# A nanobody against neuralized-like protein 4

The target was neuralized-like protein 4 from the snail Pomacea canaliculata, in a sequence that may represent a single domain.

Target: MDKTLFSMGGMVVLSEAMAQNCLYQIRVDKMNRSWNSTHIMYYGVTGTHPSNLKIQEHMYQTDFIIVKRLGDSTASLEEGNVIGLIIDSSNDLHLYLNGEDLGVTEKSVPRPCYAAFDLNRRVVKVTALPV

Starting nanobody: QVQLQESGGGLVQPGGSLRLSCAASGSISSIDAIGWYRQPPGKQREWVATITSDGEIFYADSVKGRFAISRDNAKNTVYLQMNDLKPEDTAVYYCNAIDKSGRSWGQGTQVTVSS

The predicted pose of the binder on its target:
């Protein structure tokens, strides 16, 4: 793997295929402070390695396997926050926020798959954390 | 999961028009985004157009100026008006929605553009 993550439009896709019981995380490094939108952010998975993905600005323009809301209506995201995905031993997808397991959000995820996050233009910079 | 039913596909000559409909099994105001995808024969499925809950509209470059997406919240229906159809528009057209429960797909409707 030449890269840990791929940025494409408003999305970030991690380049390592998800292994069971491994937590794949990104940290929010910089927010666009002049952006005052409450646009919905998403997370999900794709079965396509990110080097083969077509560039799209929003997750709803893709055919990703899973597309889920990252938060409810006005969920706040701040610099330093960490968002993560894990596939458990049953192939069920869990969302993590700031190290806390928020539980199963999608069951029976097909593999191989790659973690993806659509943070739109509110987040300017992220870092993929070590697995 | 929202259920989606497409209709309006058919056979049409080049230069013709069709209007596709996608009826949703619930209020489309609670759906983040509804759009259309298509799968040409022997090719991968590709994105066509999307309308979001707040009314933003996006089109693939290949259909800009020829296709128009719209919605009627009272009828819980999204439309794709397809004008100036070309043989390369031949595909199965799928409706797709994203809501709280995630992504849902319709069963598809065939559009064939042929003389």
């Amino acid at each position: 793997m030449d890269k840990t993550l791929f940025s494409m439009g408003g999305m970030v896709v991690l380049s390592e295929a998800m292994a069971q019981n491994c937590l794949y995380q990104i940290r929010v490094d910089k927010m666009n402070r002049s952006w005052n939108s409450t646009h919905i952010m998403y997370y999900g998975v794709t079965g396509t390695h990110p080097s083969n993905l077509k560039i799209q600005e929003h997750m709803y323009q893709t055919d990703f396997i899973i597309v889920k809301r990252l938060g409810d209506s006005t969920a706040s995201l701040e610099e330093g926050n960490v968002i993560g995905l894990i596939i458990d031993s049953s192939n069920d997808l869990h969302l993590y926020l700031n190290g806390e397991d928020l539980g199963v959000t999608e069951k029976s995820v097909p593999r191989p798959c790659y973690a993806a996050f659509d943070l739109n233009r509110r987040v300017v910079k992220v870092t993929a954390l070590p697995v | 999961q929202v259920q989606l039913q497409e209709s309006g596909g058919g056979l049409v000559q080049p230069g013709g028009s069709l209007r596709l409909s996608c009826a949703a099994s619930g209020s489309i105001s609670s759906i983040d985004a509804i759009g259309w995808y298509r799968q040409p024969p022997g090719k991968q499925r590709e994105w066509v157009a999307t309308i979001t809950s707040d009314g933003e509209i996006f089109y693939a470059d290949s259909v800009k100026g020829r296709f128009a997406i719209s919605r009627d919240n009272a009828k819980n229906t999204v439309y794709l008006q397809m004008n100036d159809l070309k043989p390369e528009d031949t595909a199965v057209y799928y409706c797709n929605a994203i809501d709280k429960s995630g992504r849902s797909w319709g069963q598809g409707t065939q559009v064939t553009v042929s003389s």

All structures and binding effects described here were predicted by computation, and none was measured. Residues are numbered sequentially along each chain, without an antibody numbering scheme.

The starting design met the target with all three complementarity-determining regions (CDRs) and part of its framework. Binder residues Ala33, Thr50, Thr52, Phe58 and Ile98 gathered around Tyr60 on a target helix, and framework Trp47 lay against the neighbouring Gln61. The binder's Tyr37 and Arg103 hydrogen-bonded to the backbone of that helix and the following loop. Asp32 and several CDR3 residues reached the target strands bearing Tyr42, Val67, Lys68 and Arg69.

Each mutation was made in the best design so far, called the parent.

## Asp99→Trp

The Asp99→Trp variant's predicted engagement with the target weakened. This CDR3 aspartate had only grazed target Arg69, and tryptophan did no more. The large ring found no new packing, and removing a negative charge near the arginine may have carried a cost.

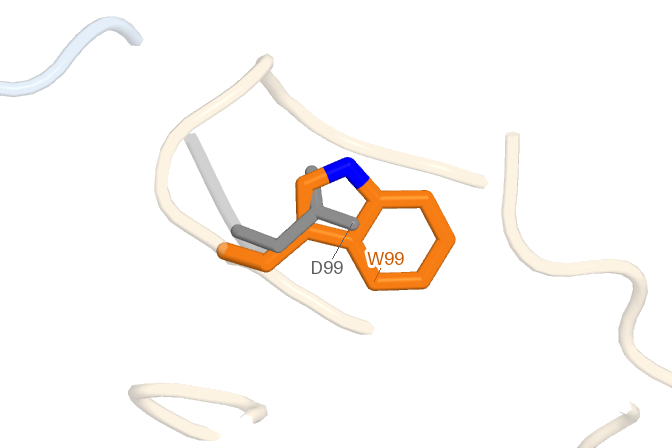
Asp99→Trp is shown with the old side chain in gray and the new in orange; target residues, blue in close-ups, are too distant to appear here. Dashes in these pictures mark polar contacts in a single prediction; only those that persist from model to model count as bonds in the text.

## Gly102→Thr

With Gly102→Thr, the complex was expected to form far less readily. The CDR3 glycine had lightly touched target Val67 and Lys68, whereas the variant could not be placed reliably on the target. A branched side chain may have crowded the strand or disfavoured a backbone shape available to glycine.

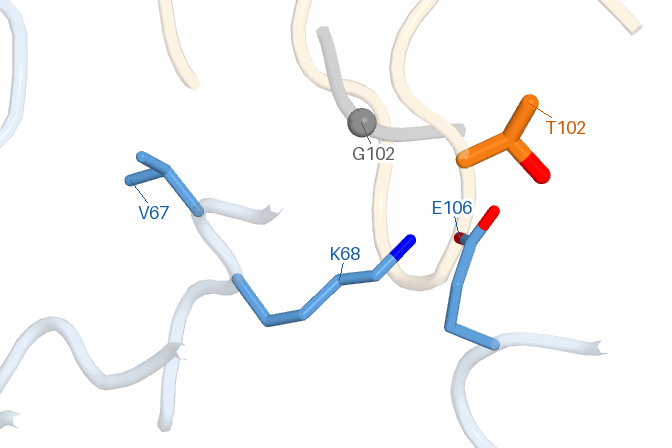
Gly102→Thr is shown with target Val67, Lys68 and Glu106.

## Thr52→Tyr

For Thr52→Tyr, modelled binding deteriorated sharply relative to the parent. Threonine in CDR2 had rested against target Tyr60, and with tyrosine no dependable binding arrangement emerged. The cluster around Tyr60 probably lacked room for another ring.

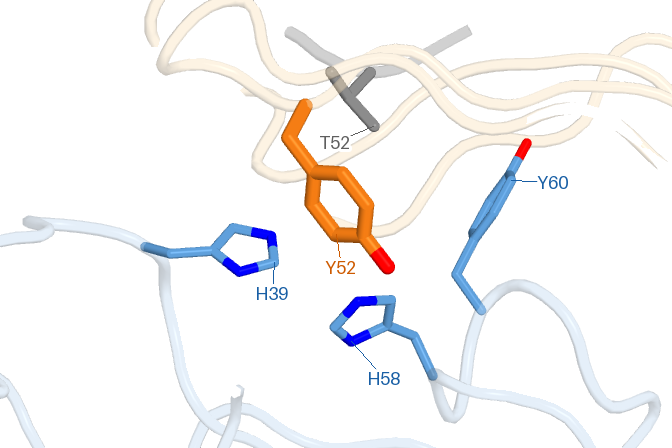
Thr52→Tyr is shown with target His39, His58 and Tyr60.

## Ser101→Glu

In silico, the Ser101→Glu variant's affinity improved over the parent's. Both residues hydrogen-bonded to target Lys68 through the CDR3 backbone, so the contacts did not explain the gain. Longer-range attraction between glutamate and the basic Lys68 and Arg69 of the target was a possible cause. Glu101 was carried forward.

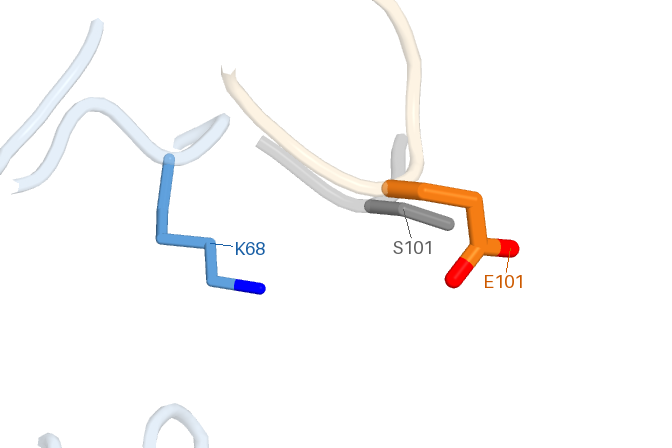
Ser101→Glu is shown with target Lys68.

## Asp32→Leu

The Asp32→Leu variant's computed engagement with the target fell steeply. In CDR1, aspartate had fitted against target Ile40 and Tyr42, hydrogen-bonded to Tyr42 and formed a salt bridge with Arg69. Leucine, similar in shape but nonpolar, could supply neither polar interaction, which may explain why the design had no convincing placement.

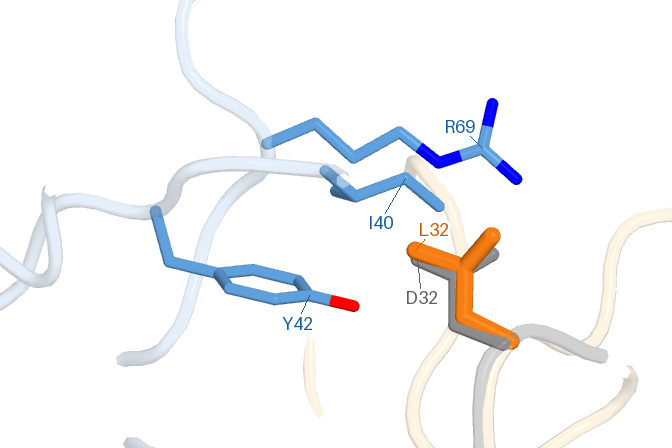
Asp32→Leu, laid onto the parent's pose, is shown with target Ile40, Tyr42 and Arg69.

## Phe58→Gln

After Phe58→Gln, the complex was predicted to form more readily. The CDR2 phenylalanine had touched target His58 and Tyr60, and glutamine kept only the Tyr60 contact. Elsewhere, binder Trp47 came against Tyr60, while binder Arg45 and Arg103 gained salt bridges to target Asp63.

Replacing the rigid ring with a slimmer, neutral side chain may have let the framework settle more closely. This design, carrying Gln58 and Glu101, became the parent.

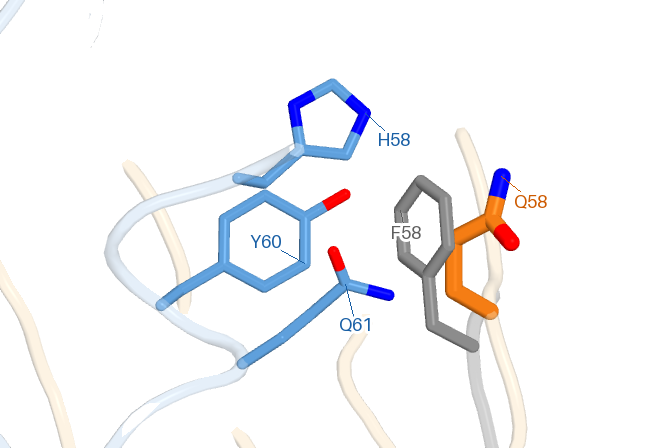
Phe58→Gln is shown with target His58, Tyr60 and Gln61.

## Ala33→Val

Relative to the new parent, Ala33→Val made predicted binding much worse. The CDR1 residue still touched target Tyr60, but binder Trp47 lost that contact, and Asp32 lost both its packing and its hydrogen bond with target Tyr42. New contacts, including a hydrogen bond from binder Gln58 to target Gln61, did not compensate. Valine's extra methyl groups seemed to displace a closely fitted interface.

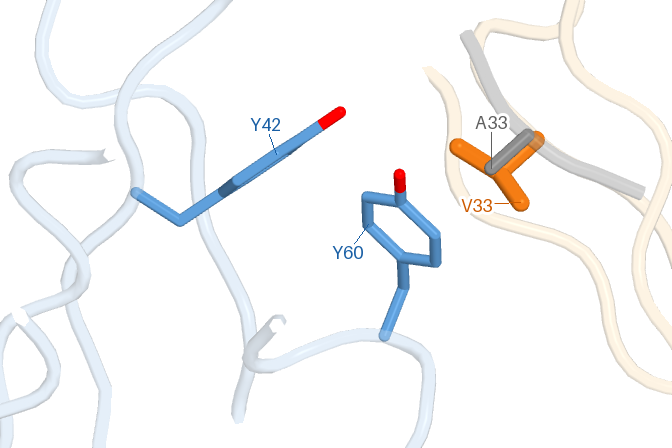
Ala33→Val is shown with target Tyr42 and Tyr60.

## Asp54→Lys

The computed affinity of the Asp54→Lys variant declined relative to the parent's. The CDR2 aspartate had merely brushed target loop residues Thr38 and His39, whereas lysine hydrogen-bonded to both the backbone and side chain of Thr38. These added contacts left the decline unexplained, although exposed hydrogen bonds often yield little because water competes for them.

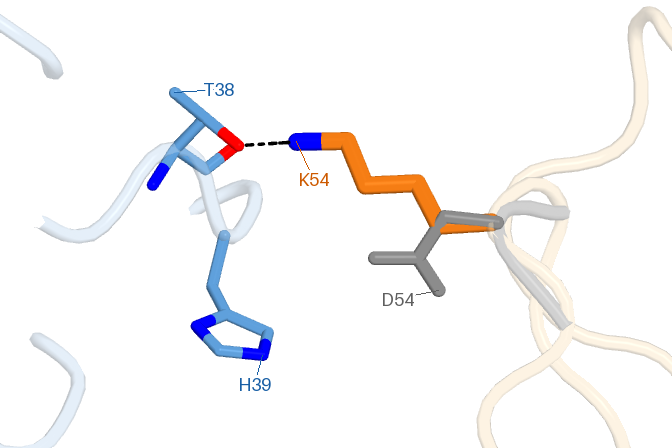
Asp54→Lys is shown with target Thr38 and His39.

## Asp32→Leu alongside Gln58 and Glu101

When Asp32→Leu was made in the current parent, predicted engagement again faded severely. No reliable complex emerged without the aspartate that had joined target Ile40, Tyr42 and Arg69. The contacts gained with Gln58 apparently could not stand in for it.

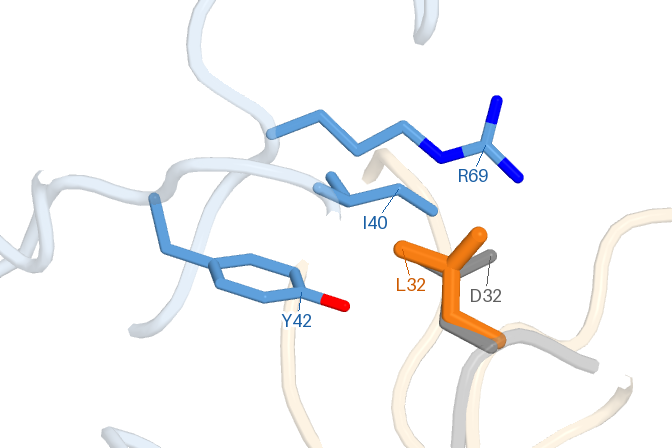
Asp32→Leu is overlaid on the parent's pose beside target Ile40, Tyr42 and Arg69.

## Lys100→Glu

With Lys100→Glu, the complex was expected to form much less readily. The CDR3 lysine had lain against target Arg69, and glutamate kept that contact and added a salt bridge. However, binder Asp32 lost its hydrogen bond to target Tyr42, and target Asp63 lost its packing with binder Tyr37 and its salt bridge with Arg45. The new carboxylate may have competed with Asp32 for Arg69 and shifted the binder.

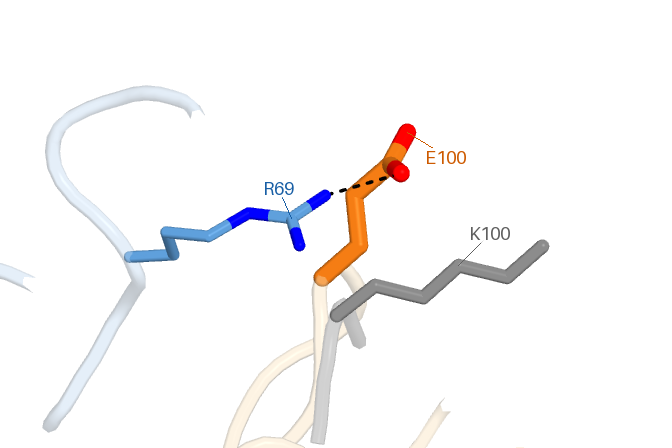
Lys100→Glu is shown with target Arg69.

## Gly102→Asp

For Gly102→Asp, modelled binding deteriorated greatly. Where glycine had just reached target Val67, aspartate put a negative charge near target Glu106, and binder Trp47 and Gln58 both came away from target Tyr60. Repulsion probably contributed, but the earlier result with neutral threonine suggested a problem of space or backbone shape too.

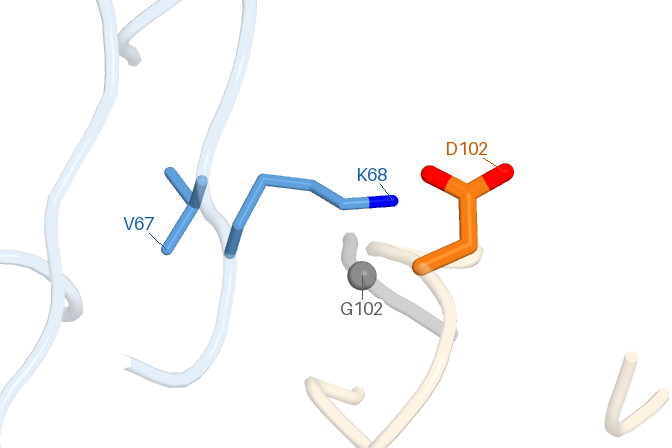
Gly102→Asp is shown with target Val67 and Lys68.

## Gln58→Lys

In silico, the Gln58→Lys variant's affinity fell far below the parent's. Lysine still met target Tyr60, but binder Trp47 no longer did. Binder Arg45 also lost its salt bridge to target Asp63, and Lys100 left target Arg69. Flexibility alone therefore seemed insufficient at position 58, where glutamine's neutrality or shorter reach may also have mattered.

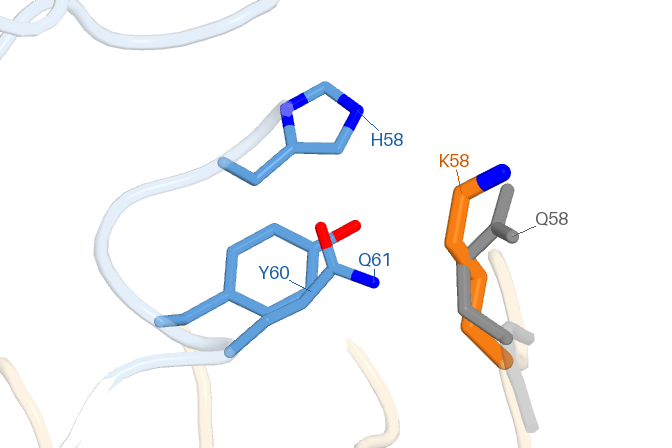
Gln58→Lys is shown with target His58, Tyr60 and Gln61.

## Thr50→Asp

The Thr50→Asp variant's engagement with the target was predicted to weaken. This CDR2 position stayed against target Tyr60, and both Asp50 and binder Gln58 gained hydrogen bonds to target Gln61. Among other shifts, binder Trp47 and Gln58 parted from Tyr60, and Arg103 lost its bond to the backbone of target Met59. A charge beside the aromatic ring appeared to trade useful packing for less valuable polar contacts.

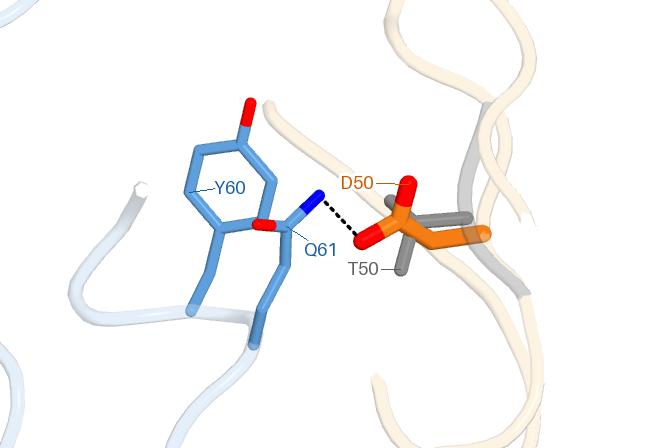
Thr50→Asp is shown with target Tyr60 and Gln61.

## Gly102→Glu

After Gly102→Glu, the complex was predicted to form far less readily. Glycine's slight contact with target Val67 gave way to a carboxylate near target Glu106. Binder Trp47 and Gln58 again lost target Tyr60, and Asp32 lost its hydrogen bond to target Tyr42. Taken together, threonine, aspartate and glutamate suggested little tolerance for a side chain here.

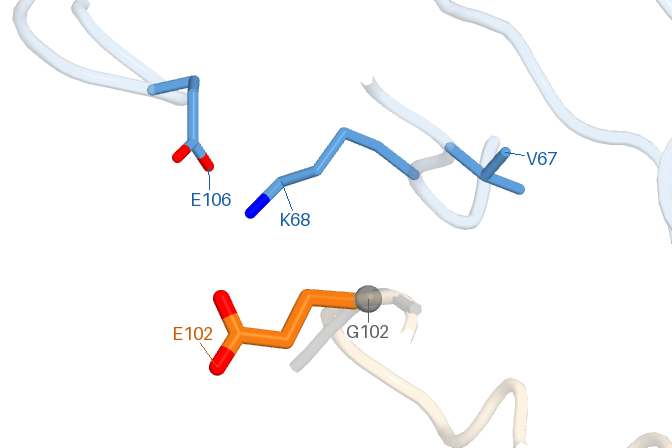
Gly102→Glu is shown with target Val67, Lys68 and Glu106.

## Asp32→Glu

Relative to the parent, Asp32→Glu greatly reduced modelled binding. Glutamate preserved the charge, yet the design could not be positioned with any certainty. Read alongside leucine, this implied that bonding to both target Tyr42 and Arg69 required a carboxylate held at aspartate's shorter reach.

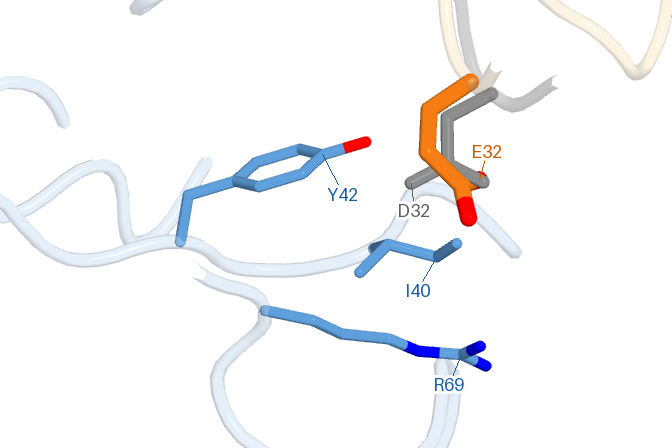
Asp32→Glu is shown with target Ile40, Tyr42 and Arg69.

## Ser30→Arg

The computed affinity of the Ser30→Arg variant was about on par with the parent's. Both side chains only skimmed target Arg69, consistent with a CDR1 position at the edge of the interface. The mutation was not kept.

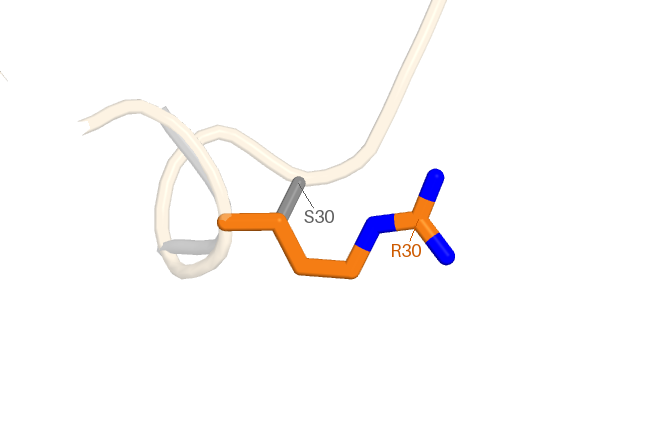
Ser30→Arg is shown with no target residue near enough to be drawn.

## The final design

The best design carried Phe58→Gln and Ser101→Glu, and its predicted binding was far better than that of the starting nanobody.

Final nanobody: QVQLQESGGGLVQPGGSLRLSCAASGSISSIDAIGWYRQPPGKQREWVATITSDGEIQYADSVKGRFAISRDNAKNTVYLQMNDLKPEDTAVYYCNAIDKEGRSWGQGTQVTVSS

Its interface was modelled with confidence. Target Tyr60 lay among binder Ala33, Trp47, Thr50, Thr52, Gln58 and Ile98. Target Asp63 paired with binder Arg45 and Arg103 and touched Trp105, while binder Glu56 hydrogen-bonded to target His39.

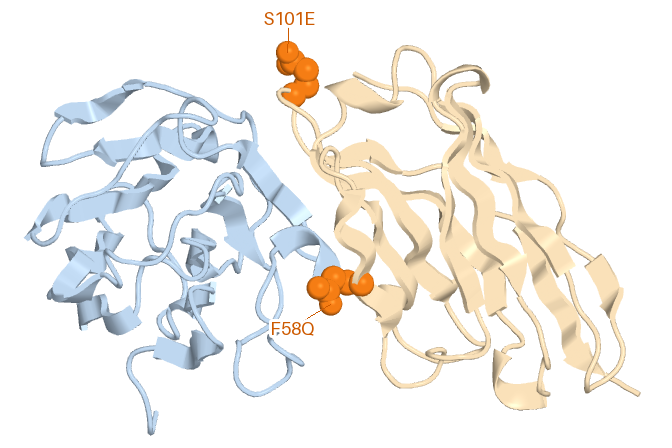
The final complex is shown with the target in pale blue, the binder in pale orange and the side chains that differ from the start as orange spheres.

## What this target wants from a binder

The predictions favoured a close, uncharged fit around target Tyr60: small Ala33, compact Thr50 and Thr52, hydrophobic Trp47 and Ile98, and glutamine over phenylalanine or lysine at binder position 58. Binder Tyr37 and Arg103 supplied hydrogen bonds to the target backbone, and Arg45 and Arg103 complemented target Asp63. The roles of Tyr37, Arg45, Trp47, Ile98 and Arg103 rested on modelled contacts alone, since none was mutated.

Along the target strands, the predictions favoured aspartate at binder position 32, glycine at 102 and glutamate at 101, with Asp99 and Lys100 retained. They disfavoured added bulk at 33, 52, 99 and 102, acids at 50, 100 and 102, and lysine at 54 and 58. A new hydrogen bond or salt bridge brought no predicted benefit when it came at the expense of the packing around target Tyr60 or the bond between binder Asp32 and target Tyr42.